# Reshaping a nanobody against a Cytophagales toxin

Picture a leucine on a loop of our target, with the side chains of a nanobody gathered around it. The target is a toxin from Cytophagales, possibly just one domain of it, and the binder is a VHH of 121 residues.

Here is the target: MVLYQLSPAAEEDLIAIWLYLAENASEQVADNIIDELSDACQHLAQNPLTGRNRNELRKDLRSFPVSSYLIFYDIIALNHIVVRRVLHQRRDVNTILEG

And here is the starting binder: QVQLQESGGGLVQAGGSLRLSCAASGRLFSNVVFGWYRQAPGKERELVATINPDGDTLYADSVRGRFTIARDNAKNTVYLQMNSLNPEDTAVYYCNANDVNYRSGEYTNYWGQGTQVTVSS

The two are predicted to dock like this:
């Protein structure tokens, strides 16, 4: 069984993304983007080496682009990832991921 | 149209070795993650080993130290060297290519038809 988990911060990121898109575009656009992000998380769990290595940001962190967003995740084990953040590509990723 | 063809399976006695090959034909993007999966009767298909374009690898705990995945980009071929085989390794082994377009975030999974590996006690 292929599993992914969302960290609390990633859950909050997805909620914020949905609310922003629902407010500034439509609920349909917001739903579609969240579905794309969720589908990508499932596929990353199935193929964990798909994301590029981002050791310059945090040891063993990986990222994968979906639309205008980046999914940041850790590989816990084969077929098990934890999504750490989901951030818009234009944000200051270095500052946001420090902590 | 991408096609994957596995070869190298067969019957081997416990303690033996096999080398599986998977040749990819057709056009793939430069960011392909290859994997070997296996499925024993009545079980779910499981990822055994995977390798990305940079040469990073991951292995299932059950095969670590015994199996080695490698790729030959010039031949568009991925290999699985299986050593110290035991009957629990008996399964159909499938090659997978996860072909990724990092500009769009689109990806396509291609699967081979599988090759049987049977390890007798």
């Amino acid at each position: 069984m292929v599993l992914y988990q969302l960290s609390p911060a990633a859950e909050e990121d997805l909620i914020a993304i949905w609310l922003y898109l629902a407010e500034n575009a439509s609920e349909q656009v917001a739903d579609n983007i969240i579905d794309e992000l969720s589908d990508a998380c499932q596929h990353l769990a199935q193929n964990p080496l798909t994301g590029r290595n981002r050791n310059e940001l945090r040891k063993d962190l990986r990222s994968f682009p979906v639309s205008s967003y980046l999914i940041f995740y850790d590989i816990i084990a084969l077929n098990h990832i934890v999504v750490r953040r989901v951030l818009h590509q234009r944000r200051d990723v270095n500052t946001i991921l420090e902590g | 149209q991408v096609q994957l063809q596995e070869s190298g399976g067969g019957l081997v006695q416990a303690g033996g070795s096999l080398r599986l090959s998977c040749a990819a034909s057709g056009r793939l993007f430069s960011n392909v993650v290859f994997g070997w999966y296996r499925q024993a009767p009545g079980k779910e298909r499981e990822l055994v080993a995977t390798i990305n374009p940079d040469g990073d690898t991951l292995y299932a705990d059950s095969v670590r130290g015994r199996f080695t995945i490698a790729r030959d980009n010039a031949k568009n071929t991925v290999y699985l060297q299986m050593n110290s085989l035991n009957p629990e390794d008996t399964a159909v082994y499938y090659c997978n290519a996860n072909d990724v377009n990092y500009r769009s975030g689109e990806y396509t999974n291609y699967w081979g038809q599988g090759t049987q590996v049977t390890v007798s006690s």

We number each chain sequentially, without an antibody scheme. That leucine is the target's L49, and the binder's CDR1 and CDR2 both meet it. Nearby, CDR3 lies against the target's T50, helix residue H43, and strand residues F64 and P65.

Each design changes the running best, initially the starting binder. Every structure and binding effect we discuss comes from computation, not measurement.

## V33->I

We begin in CDR1, where V33 touches the target's L49. With isoleucine, the design is level by the score, so we keep valine. The longer side chain also reaches the target's T50, but that extra contact apparently adds little.

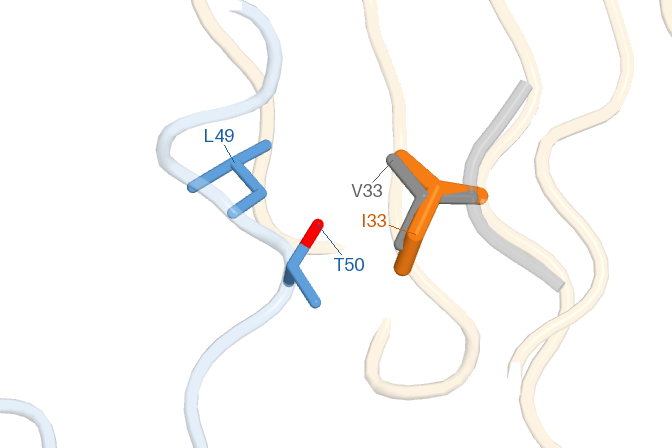
V33->I beside the target's L49 and T50, with the old side chain gray, the new one orange and target residues blue. Dashes in these pictures mark polar contacts in a single prediction; a bond that most other predictions lack is treated as absent in the text.

## T50->Y

Now take the binder's own T50, in CDR2, which also rests against the target's L49. Tyrosine here underperforms badly in silico, and threonine stays. No reliable pose emerges, so we cannot describe new contacts. Plausibly, the ring is too bulky to fit against this loop.

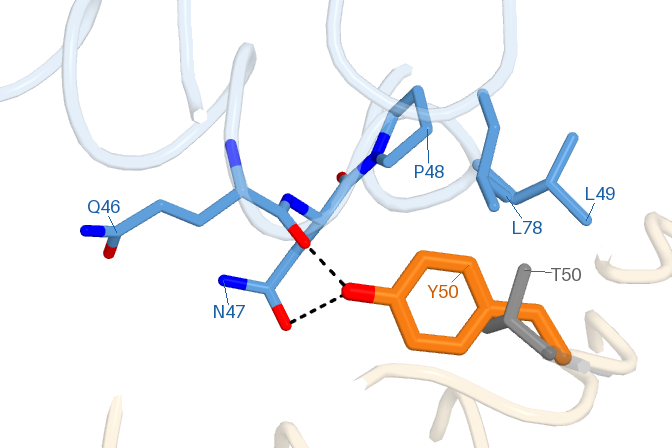
The binder's T50->Y with the target's Q46, N47, P48, L49 and L78.

## Y107->H

In CDR3, Y107 lies against the target's H43 and F64. Histidine makes no clear difference to predicted binding, and we retain tyrosine. Both contacts survive, suggesting that a smaller flat ring can do the same job.

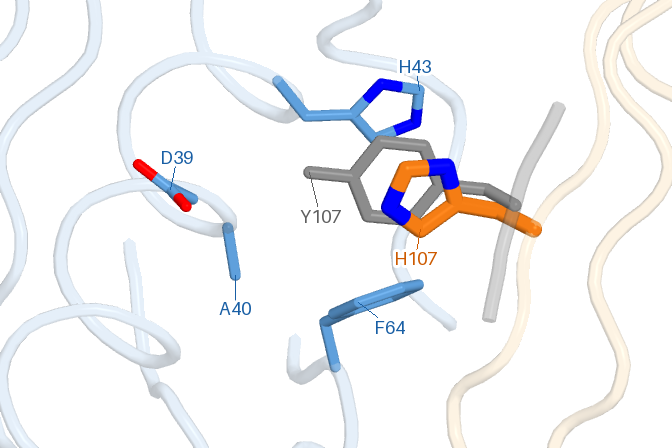
Y107->H with the target's D39, A40, H43 and F64.

## L58->V

Back in CDR2, L58 nestles among the target's P48, L49, I75 and L78. The valine design is predicted to bind more weakly, so leucine remains. Valine still meets L49 and L78 but loses P48 and I75. It is probably too short to fill this hydrophobic patch.

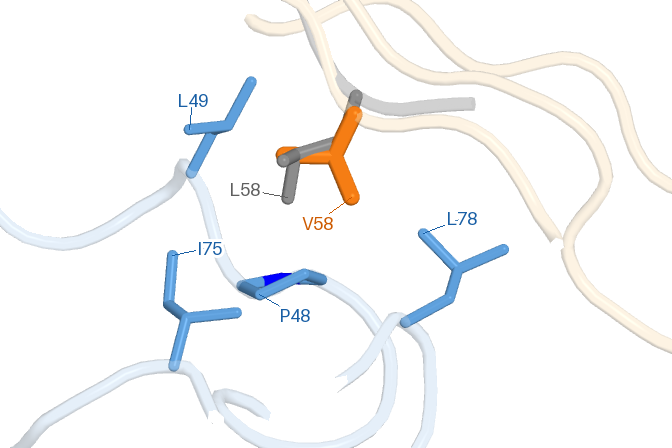
L58->V among the target's P48, L49, I75 and L78.

## V100->Y

V100, in CDR3, contacts the target's T50 and F64. With tyrosine, the design outperforms the start in silico and becomes the running best.

The partners are the same, but a ring likely offers F64 a broader surface. Hydrogen bonds shift too. The binder's N52 gains one to the backbone of the target's L49, while the binder's Y37, N98 and Y102 lose theirs to the target's N47, T50 and T50 backbone, respectively. So the gain may not be purely local.

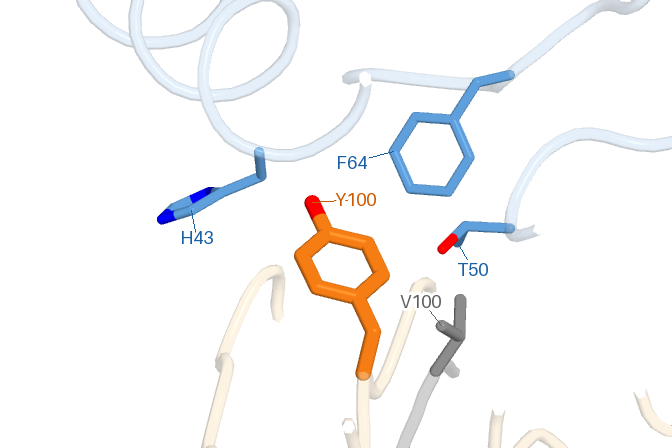
V100->Y with the target's H43, T50 and F64.

## Y107->H alongside Y100

With Y100 in place, the binder's Y107 touches the target's H43 and hydrogen-bonds to Q46. Histidine again comes out about even by the score, and we leave it aside. It keeps H43 and gives up the bond to Q46, which therefore seems to contribute little.

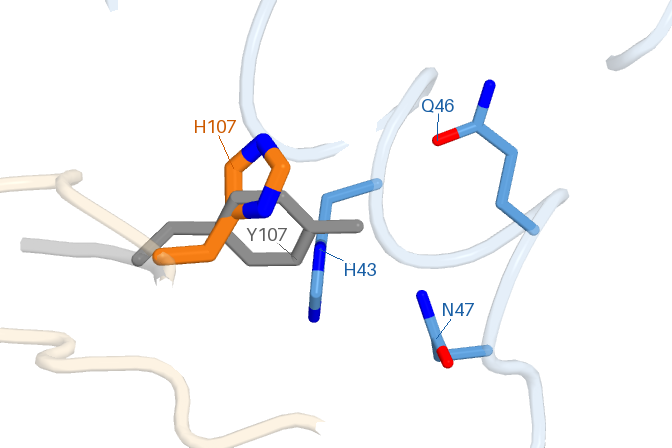
Y107->H near the target's H43, Q46 and N47.

## Y102->F

Y102, also in CDR3, leans on the target's F64 and P65. Remove its hydroxyl, and predicted binding is essentially unchanged, so tyrosine stays. Phenylalanine holds both contacts, which suggests that the ring does the work.

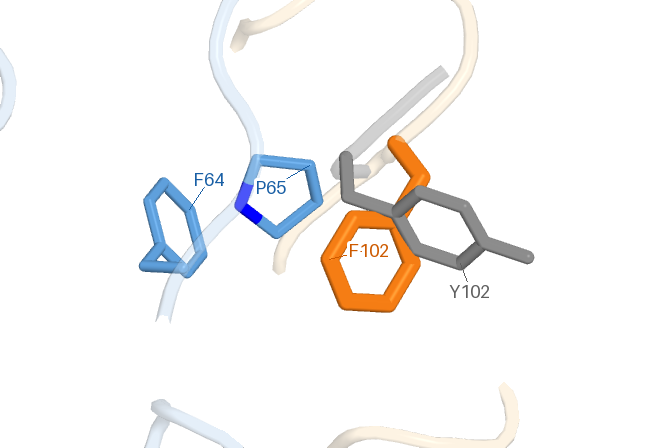
Y102->F against the target's F64 and P65.

## Y100->K

What about lysine for the binder's Y100, which touches the target's T50 and F64? This design is inferior by the score, and we keep tyrosine. Lysine reaches F64 but loses T50. A flexible, charged chain is probably a poor substitute for a ring on this largely nonpolar surface.

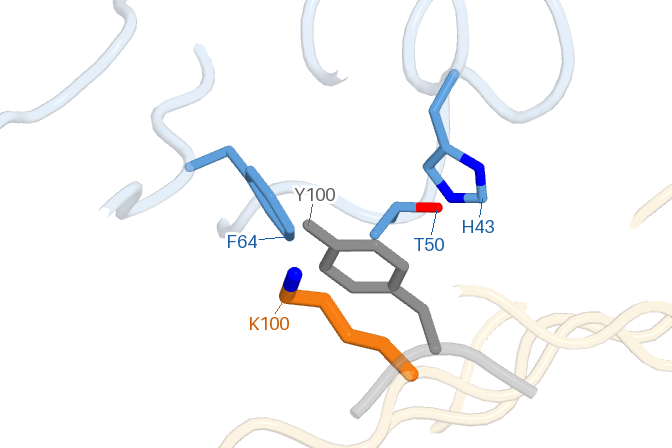
Y100->K with the target's H43, T50 and F64.

## Y107->W

We return to the binder's Y107, resting on the target's H43 and bonded to Q46. Tryptophan is predicted to make the nanobody bind more tightly, and we carry it forward with Y100.

The bond to Q46 goes, but the indole spans the target's H43, T50 and F64. Its broad face likely helps by covering helix, loop and strand at once.

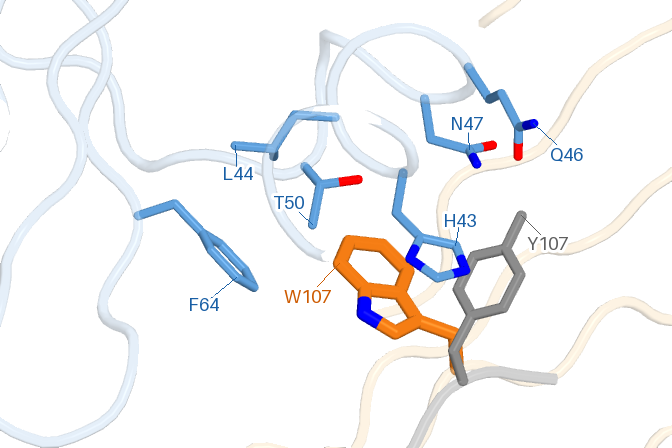
Y107->W with the target's H43, L44, Q46, N47, T50 and F64.

## Y100->L

In this running best, the binder's Y100 contacts just the target's F64. Leucine underperforms in silico, so tyrosine holds its place. Leucine still touches F64, but the binder's Y102 no longer does. Hydrophobicity alone seems insufficient, and the ring at 100 may also help position its neighbor.

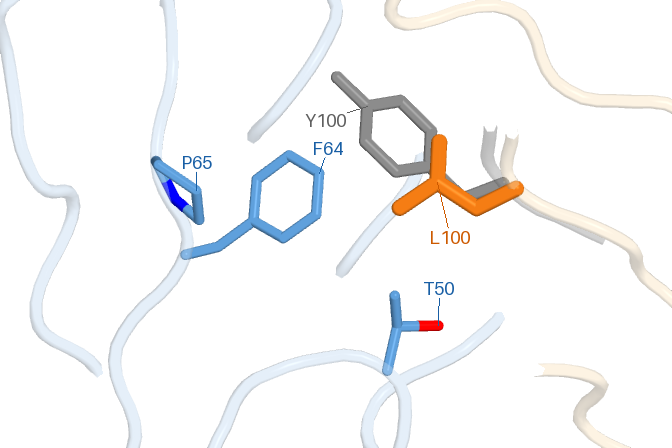
Y100->L near the target's T50, F64 and P65.

## N101->D

N101 sits between those CDR3 tyrosines and has no lasting contact with the target. Swapping in aspartate is neutral by the score, and we keep asparagine. Aspartate finds no partner on the target either, which may be why its charge matters so little.

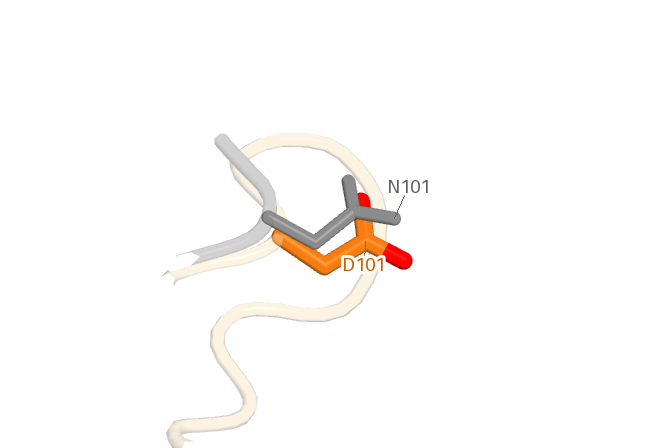
N101->D, with no target residue close enough to draw.

## V32->S

V32, in CDR1, likewise makes no sustained contact with the target. The serine design is superior by the score, and S32 joins Y100 and W107 in the running best. Serine does not engage the target either, so the contacts cannot explain this. An effect on the shape of CDR1 is possible, but that is a guess.

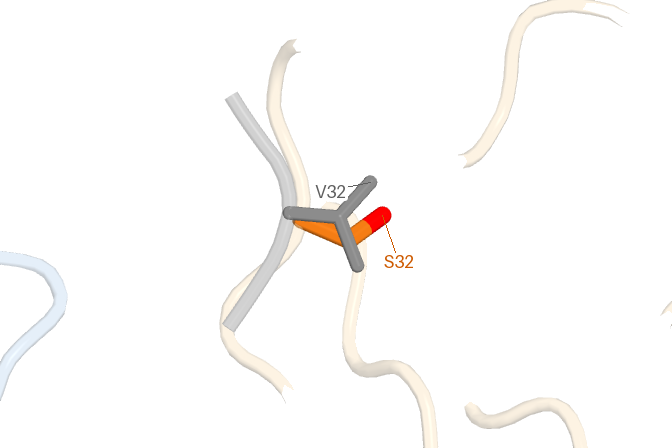
V32->S, with no target residue near enough to show.

## N109->S

Toward the end of CDR3, N109 has no regular partner on the target. In silico, serine performs about equally, and asparagine is retained. The new side chain also stays off the interface, so presumably little changes there.

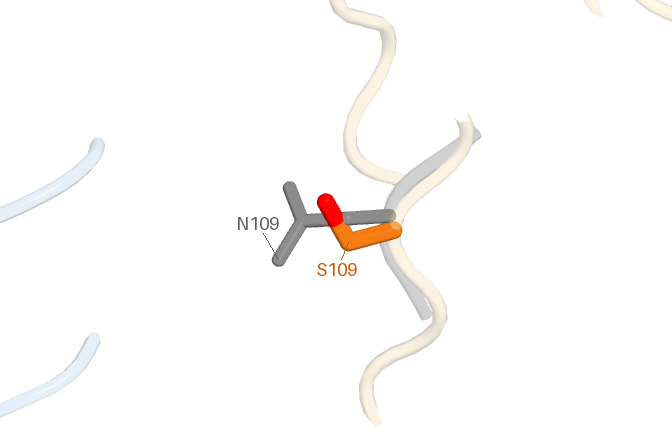
N109->S, with no target residue within drawing range.

## D56->N

D56, in CDR2, touches the target's L49 and forms a salt bridge with R62. With asparagine, the binder is expected to bind more weakly, so aspartate stays. The L49 contact persists, and the salt bridge becomes a hydrogen bond. Because the side chains are so similar in shape, the missing charge is the likely cause.

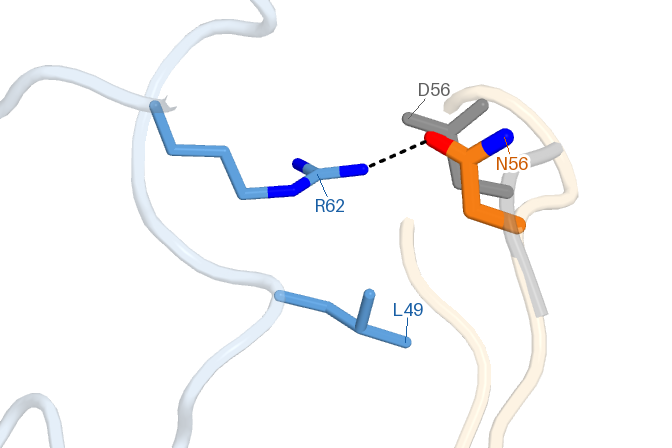
D56->N beside the target's L49 and R62.

## W107->L

The binder's W107 stretches across the target's H43, T50 and F64. Replacing it with leucine gives a design that is far inferior by the score, and we keep tryptophan. Only the H43 contact remains. Recall that histidine matches tyrosine here and tryptophan surpasses it. The position seems to suit flat rings, especially a large one.

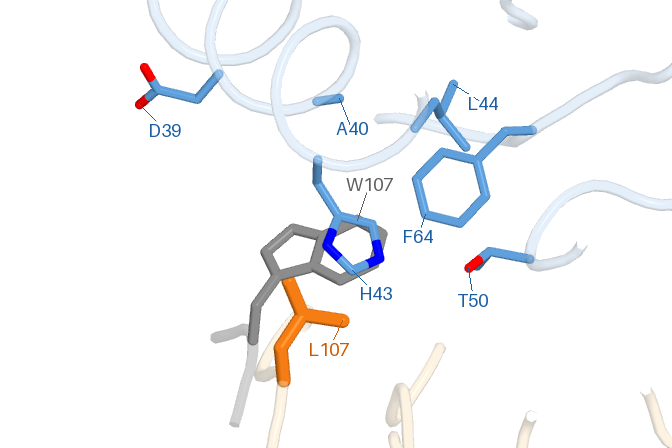
W107->L with the target's D39, A40, H43, L44, T50 and F64.

## L58->G

In CDR2, L58 now contacts the target's L49, I75 and L78. Glycine underperforms the running best in silico, so leucine stays. Without a side chain, the position only grazes L49 and L78 and loses I75. As with valine, the patch is probably left underfilled.

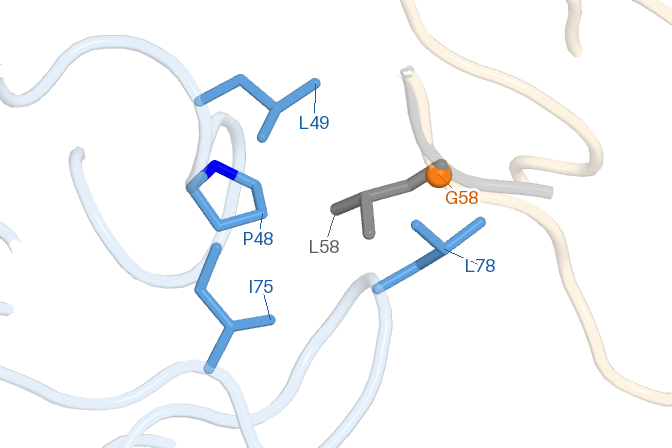
L58->G with the target's P48, L49, I75 and L78.

## What this target wants

The best design overall carries V32->S, V100->Y and Y107->W. It is far superior to the start by the score, though its predicted interface is only moderately certain.

Here is its sequence: QVQLQESGGGLVQAGGSLRLSCAASGRLFSNSVFGWYRQAPGKERELVATINPDGDTLYADSVRGRFTIARDNAKNTVYLQMNSLNPEDTAVYYCNANDYNYRSGEWTNYWGQGTQVTVSS

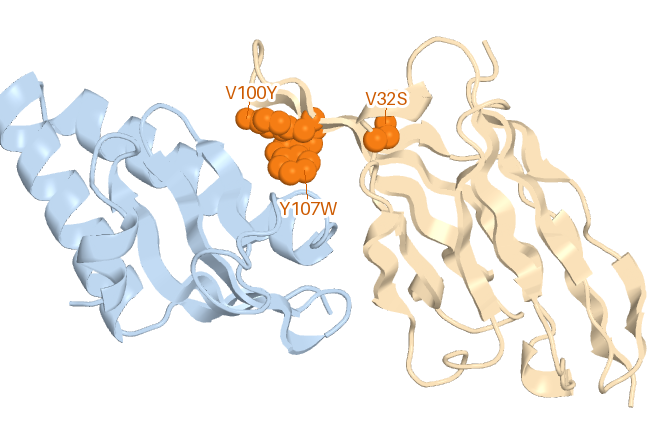
The whole final complex, with the target pale blue, the binder pale orange and side chains that differ from the start as orange spheres.

Around the target's F64, the predictions favor aromatic side chains on the binder. That means tryptophan at 107, reaching H43 and T50 as well, tyrosine at 100, and tyrosine or phenylalanine at 102, which also meets P65. They disfavor leucine at 107, and valine, leucine or lysine at 100.

Around the target's L49, they favor a close fit: valine or isoleucine at binder position 33, compact threonine rather than tyrosine at 50, and leucine rather than valine or glycine at 58, to reach the target's I75 and L78. The binder's N52 bonds to the L49 backbone, while its L47 and N98 touch the target's L78 and N47, though we have no variants to weigh those contacts.

Away from the interface, the predictions prefer serine to valine at binder position 32, for unclear reasons. And opposite the target's R62, they favor keeping the negative charge of the binder's D56.